Engineer: A tyrosine on a target loop, surrounded by side chains from two binder helices, marks this site. The target is a DUF2019 domain-containing protein from an unclassified Pontibacter, possibly just one domain of it, and the binder is a 72-residue minibinder.

Target sequence: MEKDLIEEYKSLAATCARTDYSDKASVKNHNKAVGRMSKIVEKIATGQTPEKTAQFIDLLNIPEHKTSLWAAIHILEKLSVNKENEQKALSVINLAAQGDSADALGYQYWLKNWKQNQK

Starting binder: MSEEQRIEVIEELKEIVEGELKRLKESGGSKVKIKIMENLLEIVEEYKKQGLDPVPELMSEVARVIQKLRRQ

The predicted pose of the binder on its target:
């Protein structure tokens, strides 16, 4: 069965969310999933239709398994999108960066870096 | 983020994870916690070797896992 790139990306985010750090095989699957998610984004950036790009941007609406967060970073770092979608991706990351929890630290760091390096 | 910034973050994460691993071994931390930290270090090292992204999720996971293990 042929797998749609968007559905595959969502499945890979779920794999990452289920990582069992006490299990070396799970850790290896995590690393493979992360690499494959990046390759999916690269395929969309270089060879996919505007329709596929729009479908990827819709992942910003999917909070499960941090899918929207994975997508937001990938959009801002690897895709060319209009200002509206850029701001939508940033709003996802801004929300995750709020507060003082351990979960927010990476997104706070990313946002600080992003603001300093605006292009 | 720039490649230089990515490498700096990954090296800092490696230092953090190695420090926590050393702390657990010196304080007689459980074998499960030590194994979790060793596997987390492997993830961080693979990010460096393969150029994996995005890095902010890794930063948050390292912090979350360390915080969780310290509460146990």
């Amino acid at each position: 069965m042929e797998k749609d790139l968007i559905e595959e990306y969502k499945s890979l985010a779920a794999t990452c969310a289920r990582t069992d750090y006490s299990d070396k095989a799970s850790v290896k699957n995590h690393n493979k999933a992360v690499g494959r998610m990046s390759k999916i984004v690269e395929k969309i950036a270089t060879g996919q239709t505007p329709e596929k790009t729009a479908q990827f941007i819709d992942l910003l609406n999917i909070p499960e398994h941090k899918t929207s967060l994975w997508a937001a970073i990938h959009i801002l770092e690897k895709l060319s999108v209009n200002k509206e979608n850029e701001q939508k991706a940033l709003s996802v990351i801004n929300l995750a960066a709020q507060g003082d929890s351990a979960d927010a630290l990476g997104y706070q760091y990313w946002l600080k870096n992003w603001k300093q390096n605006q292009k | 983020m720039s490649e230089e910034q990515r490498i700096e973050v990954i090296e800092e994460l490696k230092e953090i994870v190695e420090g926590e691993l050393k702390r657990l071994k010196e304080s007689g931390g459980s074998k499960v916690k030590i194994k979790i930290m060793e596997n987390l270090l492997e993830i961080v090292e693979e990010y460096k070797k393969q150029g994996l992204d995005p890095v902010p999720e890794l930063m948050s996971e390292v912090a979350r896992v360390i915080q969780k293990l310290r509460r146990q």

Analyst: That tyrosine is Y21. Residues named that way belong to the target, while numbered positions belong to the binder. All structures and binding effects here are computed predictions, not experimental findings.

Engineer: What happens with M to W at position 1, L to N at 40, P to V at 56 and S to T at 60?

Analyst: The predicted effect is strongly negative. The tryptophan adds contact with W110 and N113, and valine keeps proline's partners, but asparagine only grazes Y21, where leucine packs. Threonine hydrogen-bonds to K66 in place of serine's bonds to the D103 and G106 backbone. Either loss could matter.

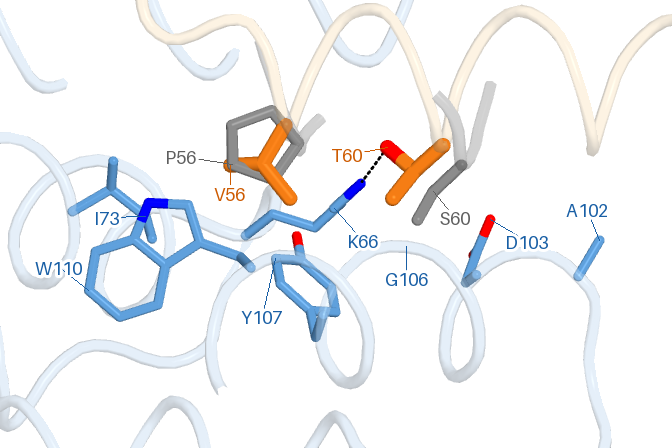
S to T at position 60 and P to V at 56 near target D103, G106 and W110, with old side chains gray, new ones orange and target residues blue. These views use one predicted model apiece and draw its polar contacts as dashes; only those that persist from model to model count as bonds in the text.

Engineer: And E to R at position 42, D to P at 53, M to F at 59 and E to H at 61?

Analyst: This design underperforms badly in silico. Arginine puts a positive charge beside K24, replacing a salt bridge. Proline in the binder's loop gives up aspartate's hydrogen bonds to S38 and H74 and its salt bridge with K78. Position 60 also loses its bonds to the target backbone, so the blame cannot be pinned down.

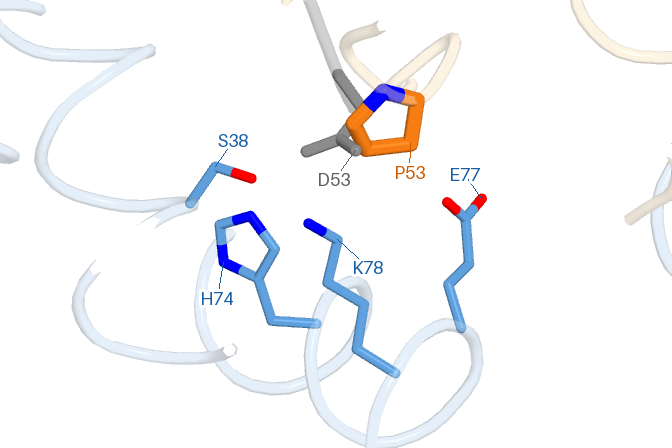
D to P at position 53, with target S38, H74, E77 and K78.

Engineer: What about P to A at position 56 alone?

Analyst: It is predicted to stabilize the complex and becomes the baseline, the design that substitutions now build on. Alanine keeps G106 and W110 but loses I73 and Y107, while position 67 gains A102. Those contacts hardly explain the gain; alanine may simply suit the binder's third helix better.

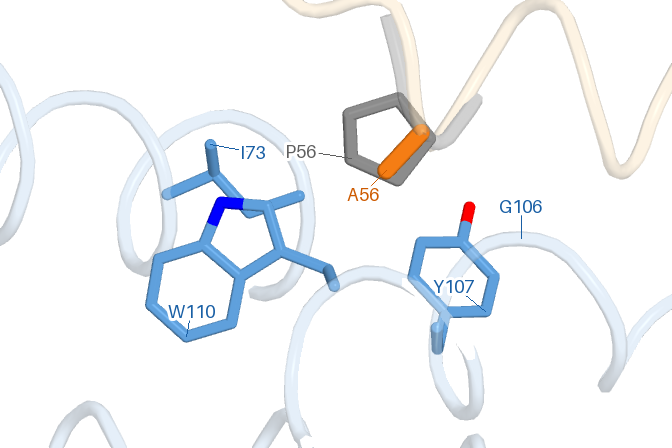
P to A at position 56, with target I73, G106, Y107 and W110.

Engineer: And S to A at position 60?

Analyst: That is predicted to be highly damaging. Alanine still rests against D103 and Y107, but has no hydroxyl to bond with the backbone of D103 and G106. As this is the only substitution, those hydrogen bonds look important.

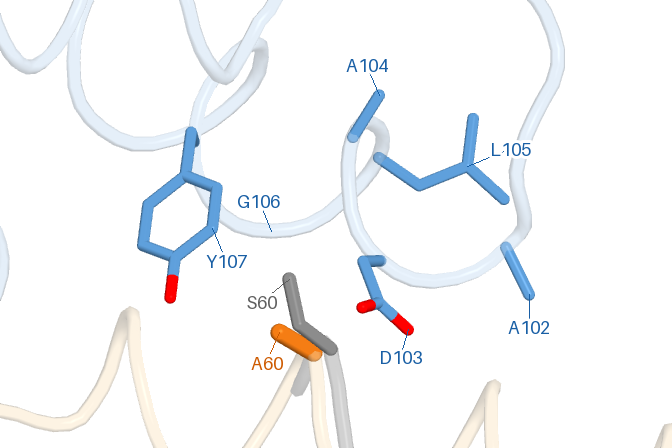
S to A at position 60, beside target A102 through Y107.

Engineer: How about E to D at position 42 with Q to R at 50?

Analyst: The pair outperforms the baseline in silico and is carried forward. In that baseline, glutamate on the second helix only brushes K24, whereas the shorter aspartate forms a salt bridge. Arginine skims N31 and G35, where glutamine has no steady partner, and position 61 gains a salt bridge with K66. Better charge pairing is a plausible reason.

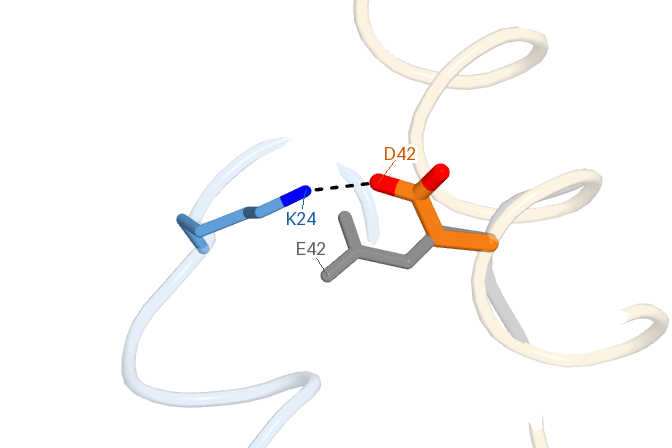
E to D at position 42, with target K24.

Engineer: What of E to D at position 46, Y to E at 47, E to F at 57 and A to L at 63?

Analyst: The result is a much poorer predicted binder. Phenylalanine packs broadly around W70 but forfeits glutamate's salt bridge with K66 and hydrogen bond to Y107. Position 47 loses its light touch on H30 and W70 and brings a charge near hydrophobic V34, which may be costly. Positions 46 and 63 keep their partners.

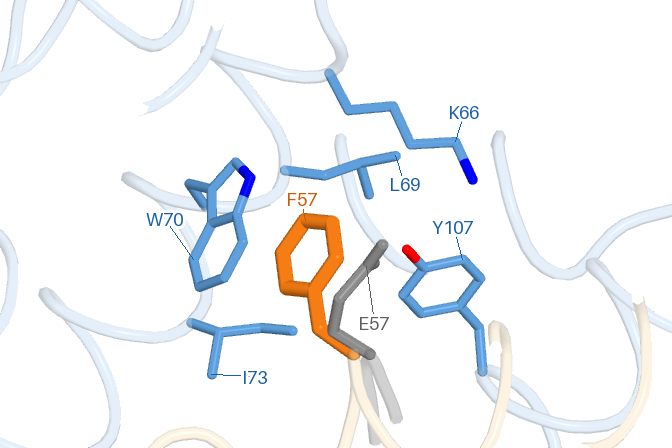
E to F at position 57, with target K66, L69, W70, I73 and Y107.

Engineer: And R to Y at position 50 with E to R at 57?

Analyst: These are predicted to be tolerated, with no real change, so the baseline stays. Tyrosine loses the faint contacts at 50. Arginine at 57 stays against W70 and trades K66 and Y107 for a hydrogen bond to H30, suggesting that glutamate's partners are replaceable.

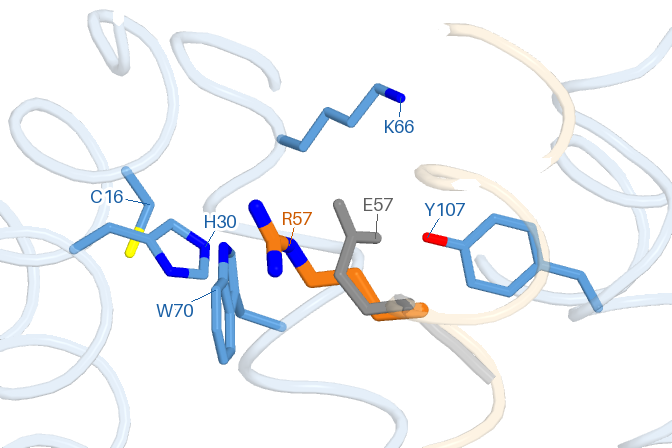
E to R at position 57, with target H30, K66, W70 and Y107.

Engineer: What about V to E at position 32 and A to P at 56?

Analyst: The predicted effect is negative. Glutamate, at a position with no steady contact before, just reaches S22. Proline regains I73 and Y107, yet the result agrees with the earlier preference for alanine, though glutamate may contribute.

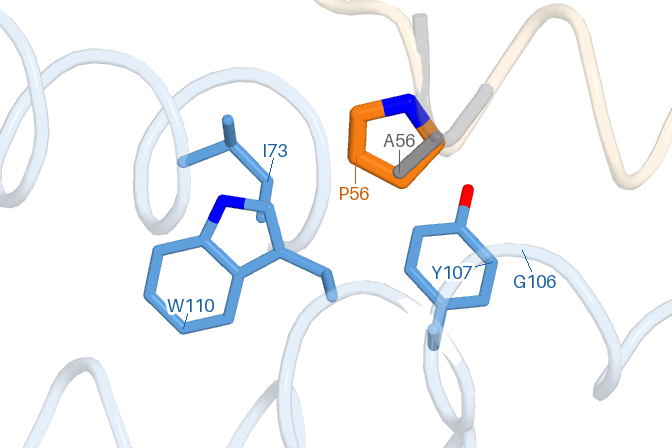
A to P at position 56, with target I73, G106, Y107 and W110.

Engineer: And I to V at position 36, L to Y at 40, D to P at 42 and L to D at 52?

Analyst: They are predicted to destabilize the complex severely. The binder cannot be placed reliably, so the new contacts are unknown. The old residues engage Y21, S22, K24 and V34; proline within a helix and a charge facing V34 are both suspects.

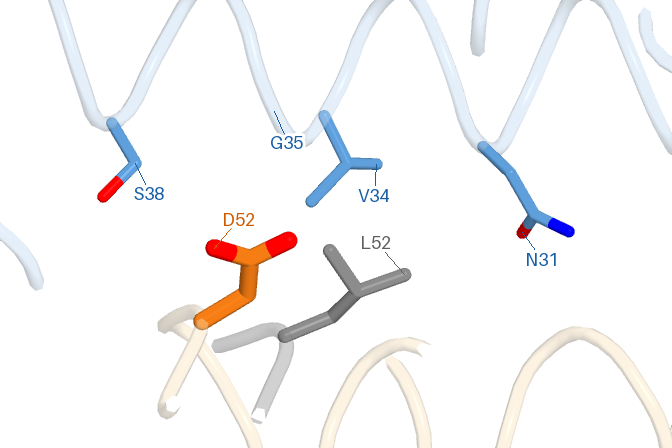
L to D at position 52, with target N31, V34, G35 and S38.

Engineer: How about Y to F at position 47, G to A at 51, P to N at 54 and E to Y at 57?

Analyst: This is a better predicted binder and the new baseline. Phenylalanine settles onto V34, which the old tyrosine only grazes. Asparagine keeps proline's contacts with W70 and I73, and position 51 still has no steady partner. Tyrosine at 57 leaves K66 and Y107, lies against H30 and W70, and hydrogen-bonds to H30. A ring with a polar tip may suit that aromatic patch, but no substitution can be credited alone.

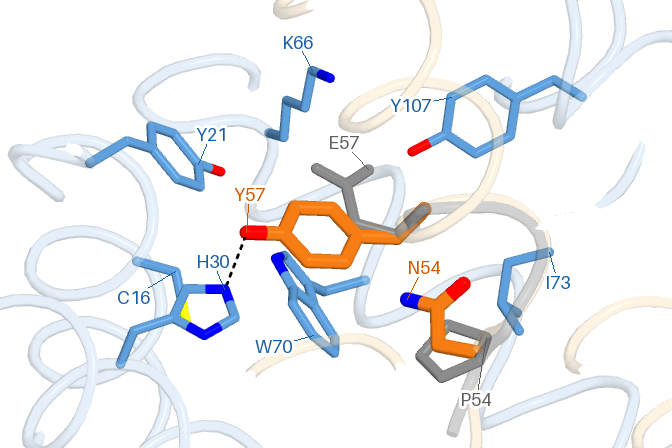
E to Y at position 57 and P to N at 54, with target H30, W70 and I73.

Engineer: What happens with R to Q at position 50, N to A at 54, Y to E at 57 and R to E at 64?

Analyst: The design underperforms by a wide margin in silico. Position 50 gains hydrogen bonds and 57 recovers K66 and Y107, but 57 loses H30 and 54 loses I73. At 64, an arginine resting on D103 becomes a like charge beside it, and repulsion may add to the cost.

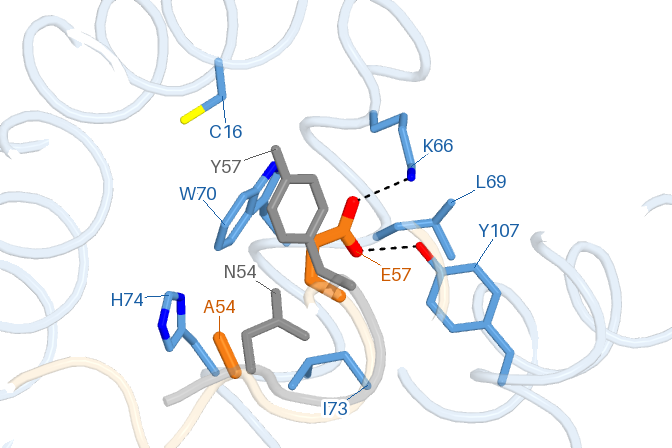
Y to E at position 57 and N to A at 54, with target K66, W70, I73 and Y107.

Engineer: And N to S at position 54 alone?

Analyst: It is predicted to be damaging. Serine keeps W70 and gains a hydrogen bond to H74 but loses I73, while position 52 comes off V34 and 57 stops packing against H30. Packing here seems worth more than the added bond.

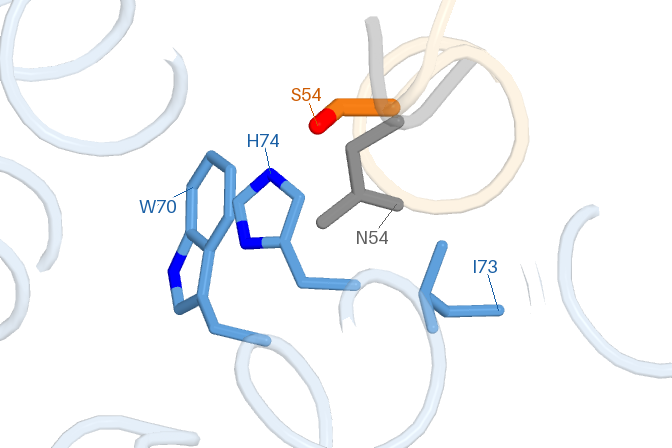
N to S at position 54, with target W70, I73 and H74.

Engineer: What about I to F at position 36 and N to Y at 39?

Analyst: Together they make a poorer predicted binder. Phenylalanine keeps Y21 and S22. Tyrosine spreads along the target from Y21 to K24, but loses asparagine's hydrogen bond to the Y21 backbone, which wider contact may not repay.

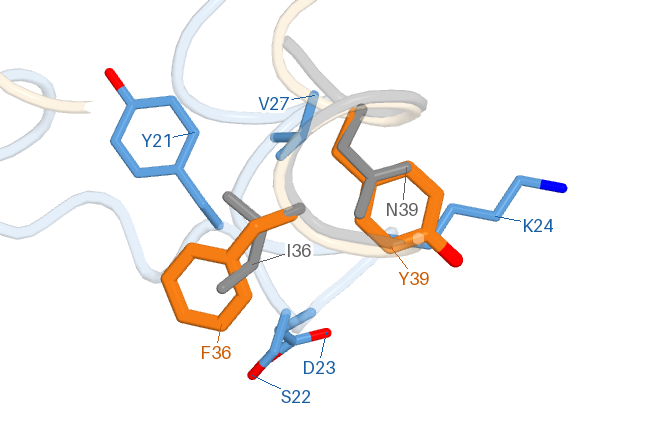
N to Y at position 39 and I to F at 36, with target Y21 through K24 and V27.

Engineer: And I to V at position 43?

Analyst: The predicted effect is about neutral, and the baseline keeps isoleucine. The shorter valine holds H30 while losing Y21 and V27, so those contacts appear dispensable at this position.

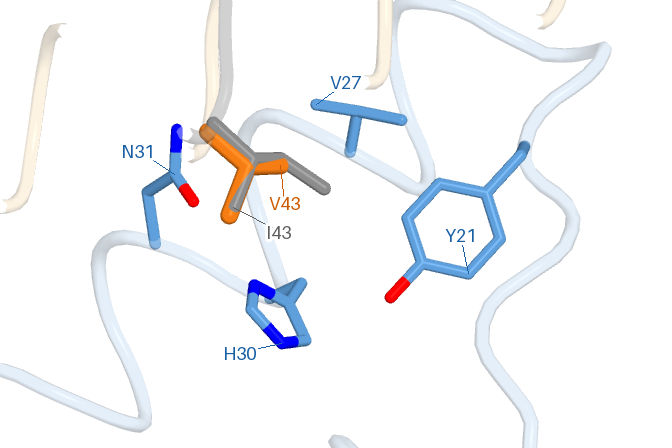
I to V at position 43, with target Y21, V27 and H30.

Engineer: How about I to L at position 36, E to D at 46, F to Y at 47 and A to I at 56?

Analyst: These are predicted to destabilize the complex greatly, despite new hydrogen bonds from 46 to N31 and from 47 to H30. Leucine loses S22, and isoleucine has the same partners as alanine. The contacts do not explain so large a drop, though extra bulk against G106 might.

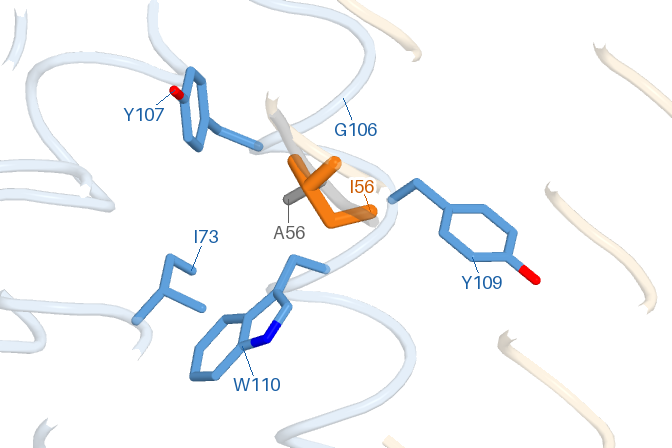
A to I at position 56, with target G106, Y107 and W110.

Engineer: And E to R at position 46 with E to V at 61?

Analyst: The design performs about level with the baseline in silico and is not kept. Position 46 still meets N31. Valine packs against Y21 instead of hydrogen-bonding to it, and sheds both the K66 salt bridge and a like charge near D103, changes that may cancel.

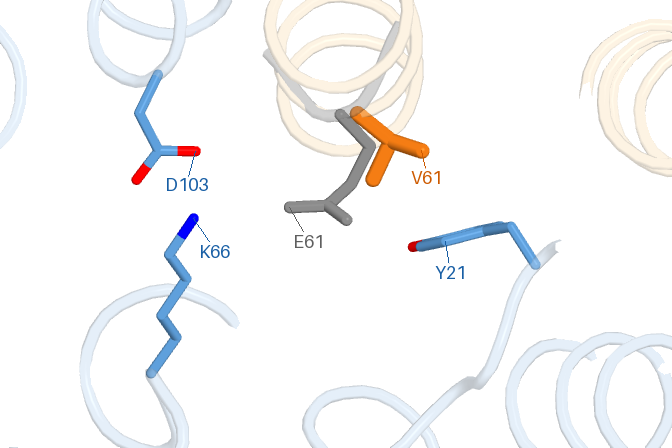
E to V at position 61, with target Y21, K66 and D103.

Engineer: Which design is best overall?

Analyst: The one with aspartate at 42, phenylalanine at 47, arginine at 50, alanine at 51, asparagine at 54, alanine at 56 and tyrosine at 57. It is a far better predicted binder than the start, with a confidently modelled interface.

Final binder: MSEEQRIEVIEELKEIVEGELKRLKESGGSKVKIKIMENLLDIVEEFKKRALDNVAYLMSEVARVIQKLRRQ

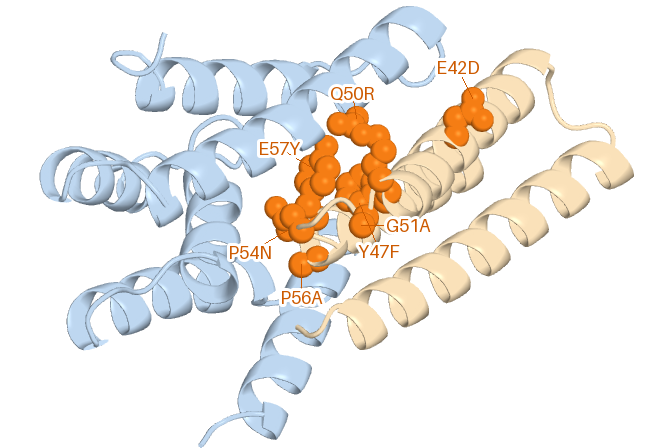
The whole final complex, with the target pale blue, the binder pale orange and side chains that differ from the start as orange spheres.

Engineer: So what does this target want from a binder?

Analyst: The predictions most clearly favor serine at 60 for the D103 and G106 backbone, a small alanine at 56 against G106 and W110, and a residue at 54 that reaches both W70 and I73. With less certainty, since the substitutions come in groups, they favor tyrosine at 57 by H30 and W70, aspartates at 42 and 53 for K24 and K78, asparagine at 39 for the Y21 backbone, and hydrophobic side chains at 36 and 40 around Y21 and at 47 and 52 against V34. They disfavor designs with bulk at 56, proline within the second helix, or like charges newly placed beside K24 or D103, and they give no reason to add contacts for their own sake.